The target is A-type ATP synthase subunit E from a Thermoplasmatota archaeon.

Target sequence: MREISVEKIVEKIKADVQNKIDTIMEKEKEKAEEIREEIEREKERRLNEIEKEKEREIKTLKNRIISQAELESRKKMLNVREEMIERVFNNSRRKLREMDPADYEKYLEKSIEKSRELLEGEVEIHCPKESEDRVKDISRKIDPSLKVIGDLNSIGGVKAVSDKGASIDLTFEANLERKKKQLRKEISDILFPEED

Starting minibinder: MKKETKKETKRAAKAFIKLYKVLVKDGDDDEDDVISYVIVHAILDIMAPNFIAVIKTNDDDDDDDVVVELKKLKKKLK

This is the structural model for those sequences.
Amino acid sequence: MREISVEKIVEKIKADVQNKIDTIMEKEKEKAEEIREEIEREKERRLNEIEKEKEREIKTLKNRIISQAELESRKKMLNVREEMIERVFNNSRRKLREMDPADYEKYLEKSIEKSRELLEGEVEIHCPKESEDRVKDISRKIDPSLKVIGDLNSIGGVKAVSDKGASIDLTFEANLERKKKQLRKEISDILFPEED
Amino acid sequence: MKKETKKETKRAAKAFIKLYKVLVKDGDDDEDDVISYVIVHAILDIMAPNFIAVIKTNDDDDDDDVVVELKKLKKKLK
């Protein structure tokens, strides 16, 4: 009576096995989804880190490029400024070569007087060969003991040397160089008025 | 461009007049005066067009010390 229930027992076993299969499949599906979500979070974190790293690198490179360009610009500006200052003194040398002879004689006279006043002992006046006779005439009027030697390679003026070791350079070149050092800022203010 | 250049050119003229007064007008009469005079004229050779522009743009402004002094220099150097 009871024993023909084998079909019921087989169907119950199949249902129980199917339930276990379904439970295992659902658990594996949940595990796969958790792994997928974890991988997605890690990928997003890593991409964000890369983006932030690239932003820092770009900013650093940009700042370096800008700083280098500013340095090069300043260097070029300083070179132009020096060239313009040098143009003033080249013009000055040209004007001194073209100096009126009467004005040149006044310069020589004052220069020789100053040299005699400042130097002690036996004094030699060195001048360009072209000026030697004129310097001799002027020197003789001031102090006949002055010796004149026309041996300078100069655009004009004199250099006085004492036998006591002192000297004074009153050539145009020496005076221009002295004025260049003295007046550099004032000349720059005129030539480059935008002043930092 | 022109407006900024005019302002800078007026500043340059003021600086030049200051230098001229110290070196040439108020200077001692020694051998150094010739060198200073030559330097002033060498600067003027470069800057004269700019200073003439300052005079032209401010011709009606007789109260401007810079323009008055530039006009005096223009007469003296011509």
């Amino acid at each position: 009576m009871r024993e023909i229930s084998v079909e019921k027992i087989v169907e119950k076993i199949k249902a129980d096995v199917q339930n276990k299969i379904d439970t295992i499949m659902e658990k594996e599906k949940e595990k796969a989804e958790e792994i997928r979500e974890e991988i997605e979070r890690e990928k997003e974190r890593r991409l964000n880190e890369i983006e932030k790293e690239k932003e820092r690198e770009i900013k650093t490179l940009k700042n370096r490029i800008i700083s280098q360009a500013e340095l090069e610009s300043r260097k070029k500006m300083l070179n132009v400024r020096e060239e313009m200052i040098e143009r003033v003194f080249n013009n000055s040398r040209r004007k001194l070569r073209e100096m009126d002879p009467a004005d040149y004689e006044k310069y020589l006279e004052k220069s020789i007087e100053k040299s005699r006043e400042l130097l002690e002992g036996e004094v030699e006046i060195h001048c360009p060969k072209e000026s030697e006779d004129r310097v001799k005439d002027i020197s003789r009027k001031i102090d006949p003991s002055l010796k004149v030697i026309g041996d300078l390679n100069s655009i004009g003026g004199v250099k006085a040397v004492s036998d006591k070791g002192a000297s004074i350079d009153l050539t145009f070149e020496a005076n221009l160089e002295r004025k260049k050092k003295q007046l550099r800022k004032e000349i720059s203010d005129i030539l480059f008025p935008e002043e930092d | 461009m022109k407006k900024e250049t005019k302002k800078e050119t007026k500043r340059a003229a003021k600086a030049f007049i200051k230098l001229y007064k110290v070196l040439v007008k108020d200077g001692d009469d020694d051998e150094d005066d010739v060198i200073s005079y030559v330097i002033v004229h060498a600067i003027l050779d470069i800057m004269a067009p700019n200073f003439i522009a300052v005079i032209k743009t401010n011709d009606d402004d007789d109260d401007d010390d810079v323009v008055v002094e530039l006009k005096k220099l223009k007469k003296k150097l011509k």

All structures and binding outcomes here are computed predictions, not measurements.

## Round 1: A15L, L19M, A42E

In the starting binder, A15 rests on target D189 and I190, L19 on E186 and I190, and A42 on V88, N91 and S92. Given these substitutions, the binder is predicted to bind far worse.

E42 forms a salt bridge with target K95, but L15 only grazes I190, and M19 shifts to L183 and I187. Binder R11 and A12 also lose packing, so the added bulk may displace the first helix. The starting design remains the current lead.

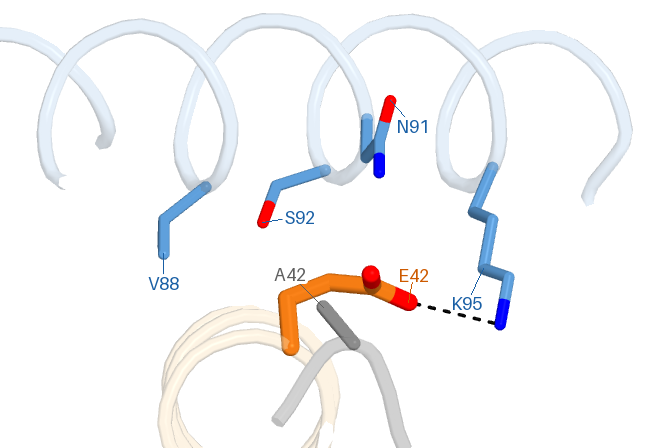
A42E beside target V88, N91, S92 and K95, with the old side chain gray, the new one orange and target residues blue. Dashes in these pictures mark polar contacts in a single prediction; the text follows the consensus of the predictions, so the two can differ.

## Round 2: E8R, E31P, I43L

Binder E8 touches target P193 and the like-charged E194, E31 meets Y107 and pairs with K114, and I43 contacts V88 and I190. With these substitutions, predicted binding goes up.

R8 now forms a salt bridge with target E194. P31 lies against Y107, K110 and S111 near the start of the binder's second helix, where proline is usually tolerated, and L43 adds I187 and L191. Charge matching and fuller packing could both contribute. All three carry forward.

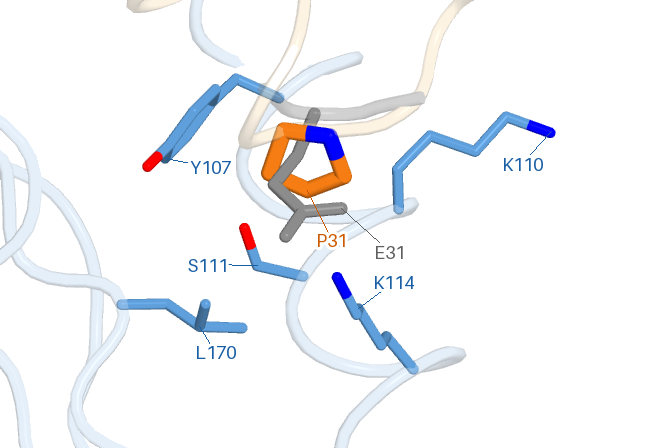
E31P with target Y107, K110, S111 and K114.

## Round 3: A12G, A15R, K78N

Binder A12 sits against target I190 and P193, A15 now only brushes I190, and K78 has no lasting contact. In sum, the prediction is a neutral change.

R15 hydrogen-bonds to the backbone of target D189, G12 gives up most of alanine's packing, and N78 stays unengaged. A gain and a loss may cancel. None is kept.

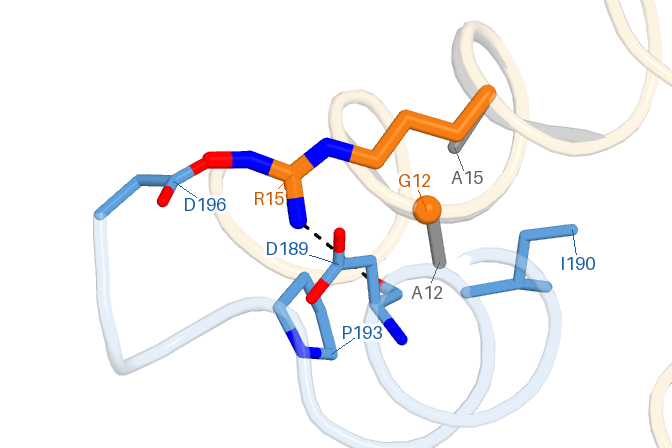
A15R and A12G near target D189, I190, P193 and D196.

## Round 4: A12L, V34Y, I35Y

Binder A12 touches target I190 and P193, V34 touches Y107, and I35 nestles among L96, Y107, F172, N175 and L176. The modelled outcome for engaging the target is a large loss.

No reliable binding arrangement emerges, so contacts cannot explain it. All three side chains grow, making crowding plausible.

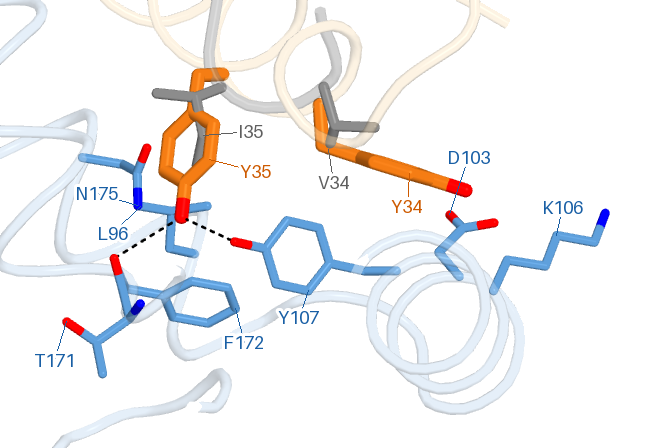
I35Y and V34Y with target L96, Y107, F172 and N175.

## Round 5: F16W, S36G, I39V

Binder F16 leans on target I190, S36 hydrogen-bonds to K179, and I39 contacts F89, L176 and K179. This variant is predicted to be on par with the current lead.

W16 retains target I190, G36 loses the hydrogen bond, and V39 keeps only F89. The lost contacts seem dispensable, or are offset by gains such as a salt bridge from binder D29 to target K106. The current lead stands.

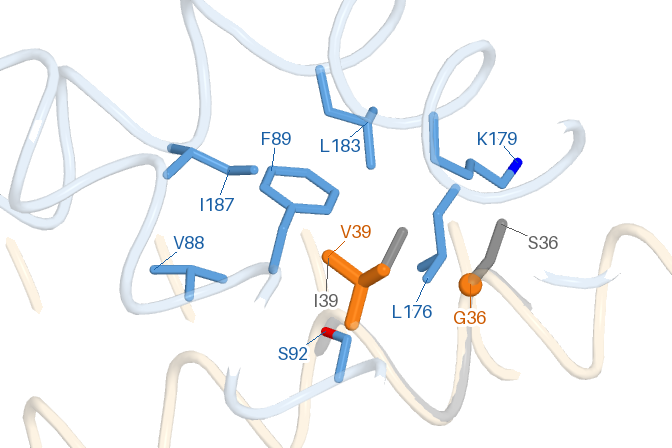
I39V and S36G near target F89, L176 and K179.

## Round 6: T9I, A15R, D29N

Binder T9 has no steady partner, A15 grazes target I190, and the loop residue D29 lies against K110. With these substitutions, the binder is predicted to bind better.

R15 packs against target D189 and I190, hydrogen-bonds to the D189 backbone and forms a salt bridge with D196. I9 stays unengaged and N29 only skims K106 and K110. Arginine looks well suited to this acidic stretch, but it brought neither that bridge nor a net gain in round 3, so its companions probably matter. All three carry forward.

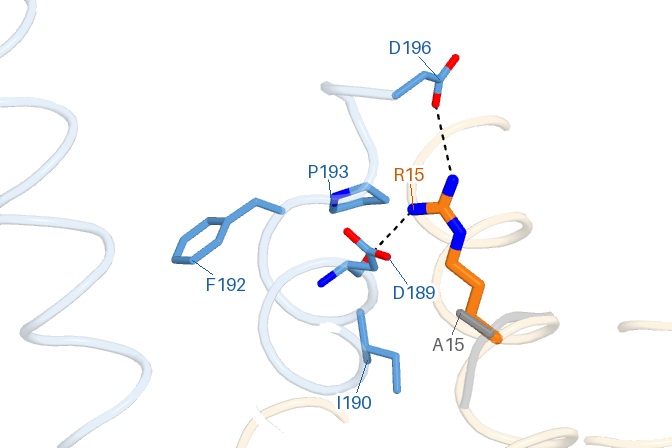
A15R with target D189, I190 and D196.

## Round 7: R11K, A42E, F51A

Binder R11 hydrogen-bonds to the backbone of target P193, A42 sits against N91, S92 and K95, and F51 has no steady contact. Here, predicted binding goes down.

K11 loses hold of the target, E42 keeps its neighbours but loses a backbone hydrogen bond to N91, and A51 stays unengaged. Binder R15 also loses its bonds to D189 and D196. Disrupted polar contacts are a likely cause.

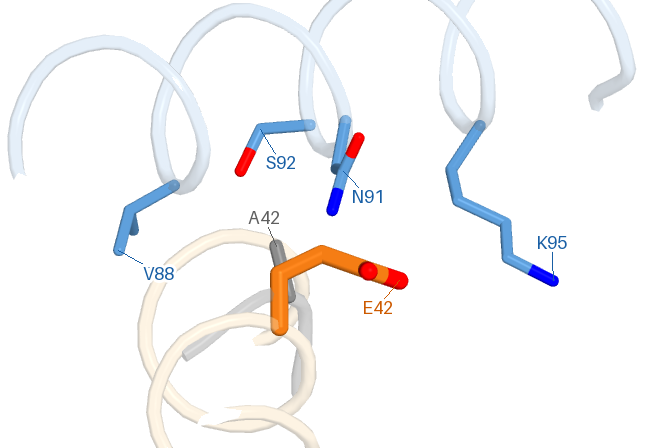
A42E against target V88, N91, S92 and K95.

## Round 8: V34I, V38L, A42H

Along the binder's second helix, V34 meets target Y107, V38 meets S92, K95 and L96, and A42 meets N91, S92 and K95. The prediction amounts to a large setback.

I34 retains target Y107, L38 keeps only L96, and H42 packs against V88 while hydrogen-bonding to N91. Salt bridges to K179 and D196 disappear, suggesting that extra bulk on this close-fitting face shifts the whole binder.

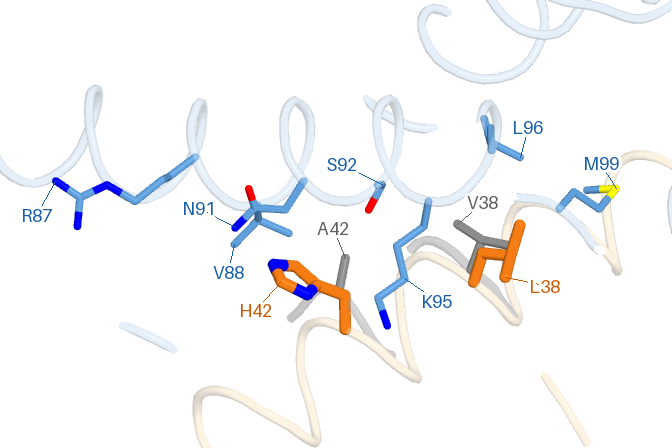
A42H and V38L along target V88, N91, S92, K95 and L96.

## Round 9: R15Y, L23F, I46V

Binder R15 bonds to target D189 and D196, L23 touches L183, and I46 covers R87 and V88. The expected result for target engagement is a loss.

Y15 preserves arginine's packing but neither polar bond. F23 still meets target L183, while the shorter V46 only brushes V88 and L191. Lost charge pairing and reduced reach could each be responsible.

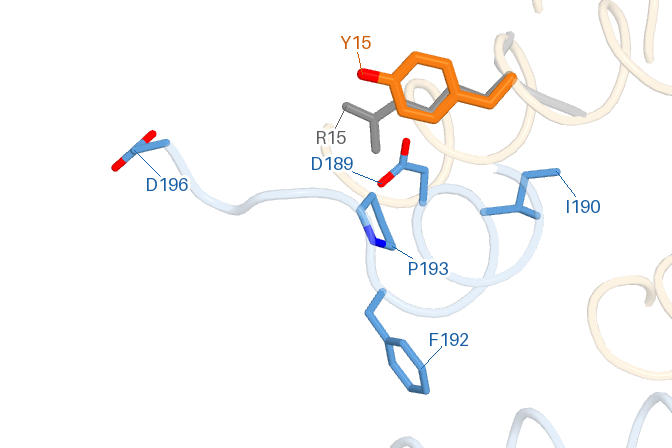
R15Y beside target D189, I190 and D196.

## Round 10: D28L, L43E, M47F

Binder D28 has no steady partner, L43 sits among target V88, I187, I190 and L191, and M47 contacts I190 and L191. This is expected to be a much poorer binder than the current lead.

E43 keeps target V88 and touches L183, but brings its charge near E186. F47 moves to M84 and V88, and L28 stays unengaged. Abandoning I190 and L191 while placing a carboxylate on a hydrophobic patch is probably costly.

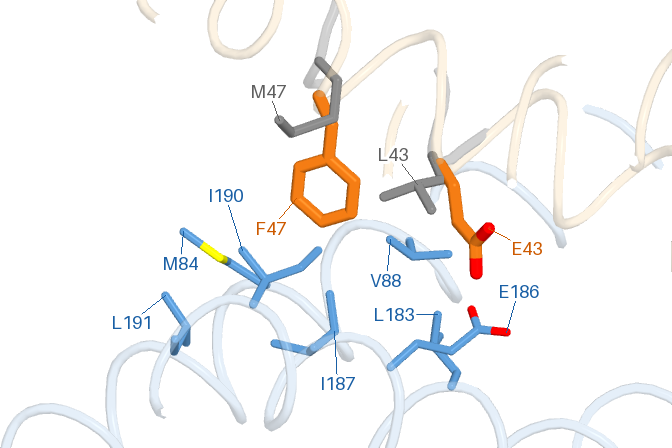
L43E and M47F among target M84, V88, E186, I190 and L191.

## Round 11: A12I, F16L, D32N

Binder A12 and F16 share target I190, A12 also touches P193, and D32 pairs with K179. Given these substitutions, the design is expected to bind far worse.

I12 and L16 keep their partners, while N32 replaces the salt bridge with a hydrogen bond. Binder R8, R11 and R15 each lose a contact, so the branched I12 may lift the first helix, though the missing charge could also matter.

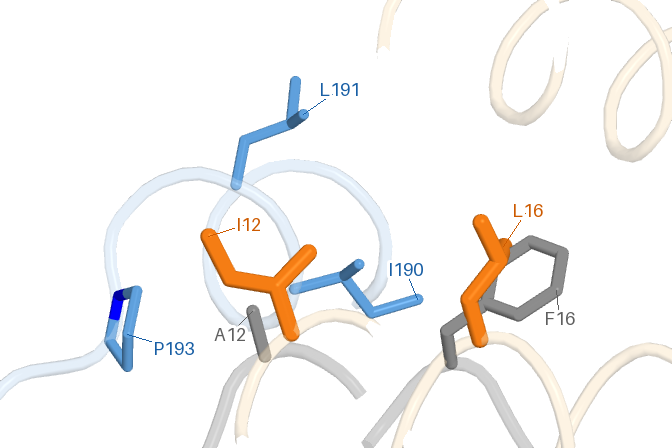
A12I and F16L near target I190, L191 and P193.

## Round 12: A12V, F16Y, L19F

All three original binder residues touch target I190, with A12 also on P193 and L19 on E186. Computed binding falls.

V12 keeps its partners and F19 adds target L183 and I187, but Y16 scarcely reaches I190. Binder R8, R11 and R15 again lose contacts, which suggests that the extra packing cannot make up for a less well seated helix.

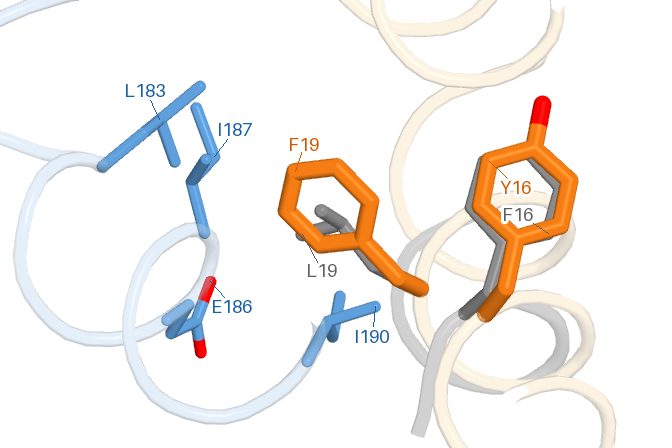
L19F and F16Y with target L183, E186, I187 and I190.

## Round 13: R11K, V38I, V54R

Binder R11 holds the backbone of target P193, V38 fits against S92, K95 and L96, and V54 has no lasting contact. Overall, the prediction is a major setback.

K11 trades target P193 for a salt bridge with D196, I38 keeps its neighbours, and R54 stays unengaged. Elsewhere, contacts with target F172, D189 and L191 are lost. The binder may have shifted, but the contacts do not single out a cause.

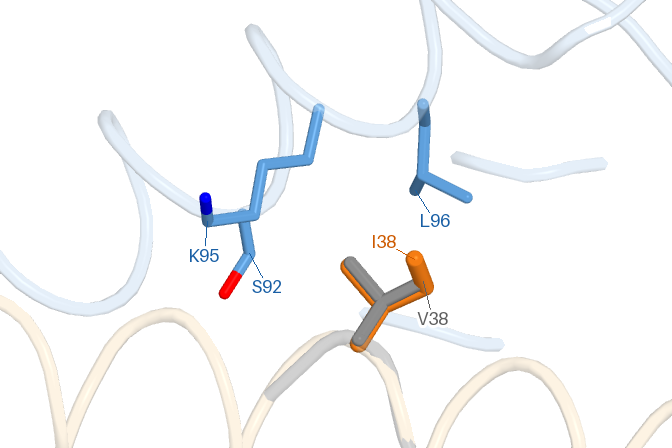
V38I against target S92, K95 and L96.

## Round 14: A12V, R15F, I35K

Binder A12 rests on target I190 and P193, R15 bonds to D189 and D196, and I35 fills the pocket around L96, Y107 and F172. The modelled effect on engagement is a severe loss.

The binder cannot be placed with confidence, so any explanation is tentative. Burying lysine in a largely hydrophobic pocket should be costly, and phenylalanine cannot make arginine's polar bonds.

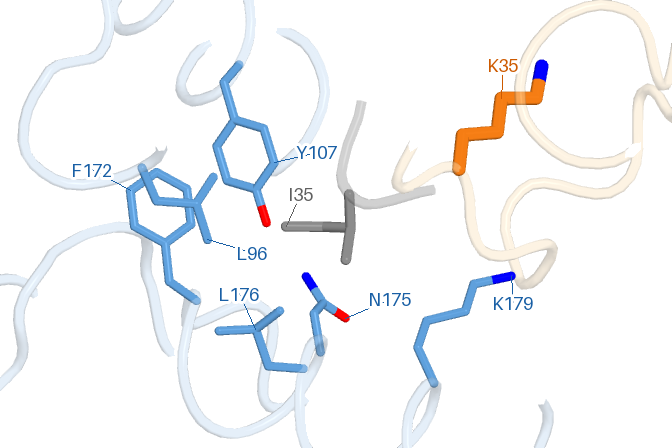
I35K, laid onto the earlier design's pose, among target L96, Y107, F172 and L176.

## Round 15: V34T, V38H, I39Y

Binder V34 touches target Y107, V38 touches S92, K95 and L96, and I39 touches F89, L176 and K179. The variant is predicted to be a far weaker binder than the current lead.

T34 retains target Y107, H38 loses S92, and Y39 adds V88 and S92. The contacts alone do not explain the drop, though larger, more polar groups may fit poorly here.

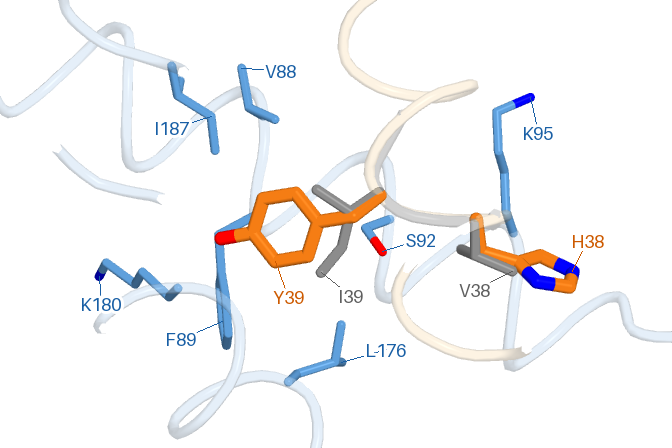
I39Y and V38H with target V88, F89, S92, K95 and L176.

## Round 16: A12V, N29D, I35L

Binder A12 contacts target I190 and P193, N29 skims K106 and K110, and I35 reaches L96, Y107, F172, N175, L176 and K179. So altered, the binder is predicted to bind worse.

D29 regains target K110, but L35 loses F172 and K179, hinting that shape matters in this pocket. V12 keeps its partners while binder R8, R11 and R15 lose contacts, just as in round 12.

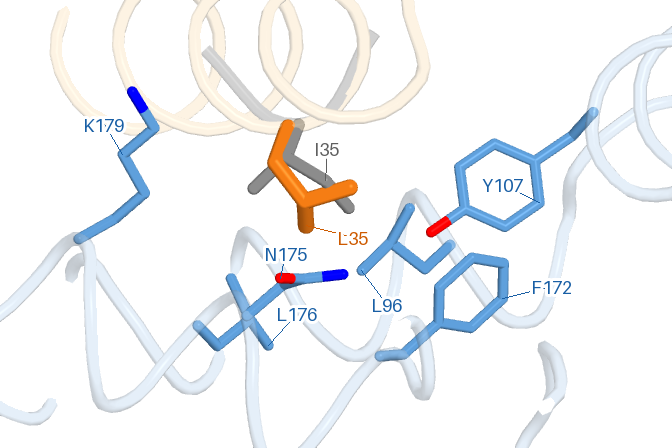
I35L among target L96, Y107, F172, N175, L176 and K179.

## What the predictions favor

The best design comes from round 6 and carries E8R, T9I, A15R, D29N, E31P and I43L.

Final sequence: MKKETKKRIKRAAKRFIKLYKVLVKDGDNDPDDVISYVIVHALLDIMAPNFIAVIKTNDDDDDDDVVVELKKLKKKLK

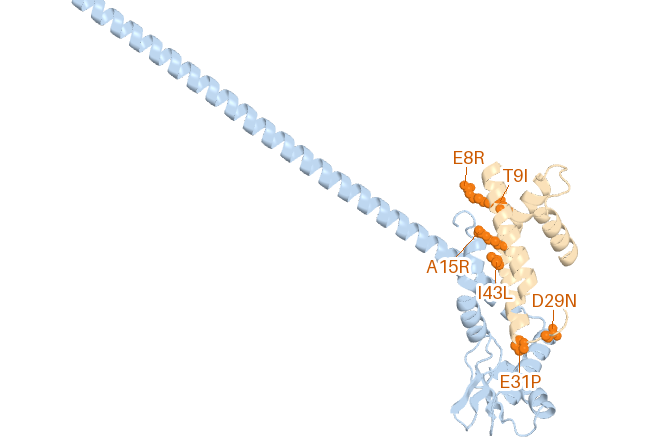
The final complex, with the target pale blue, the binder pale orange and side chains that differ from the start as orange spheres.

Because substitutions always came in groups, preferences at single positions are inferences. The predictions favor an aliphatic face on the binder's second helix: I35 in the target's L96, Y107 and F172 pocket, isoleucine or valine at 39 against F89, L43 and M47 over I190 and L191, and I46 on R87 and V88. Compact V38 and A42 suit the close approach to target S92 and K95. At the edges, binder P31 and V34 rest on Y107, while D32 and D45 pair with K179 and K95.

On the first helix, they favor arginines at 8, 11 and 15 facing the target's acidic tail and its backbone, a small residue at 12, and hydrophobic side chains at 16, 19 and 23 along target I190 and L183.

They disfavor extra bulk at binder positions 12, 38 and 42, tyrosine at 35 or 39, charge at 35 or 43, and lysine at 11. A larger side chain can add local contacts while the design as a whole is predicted to bind less well.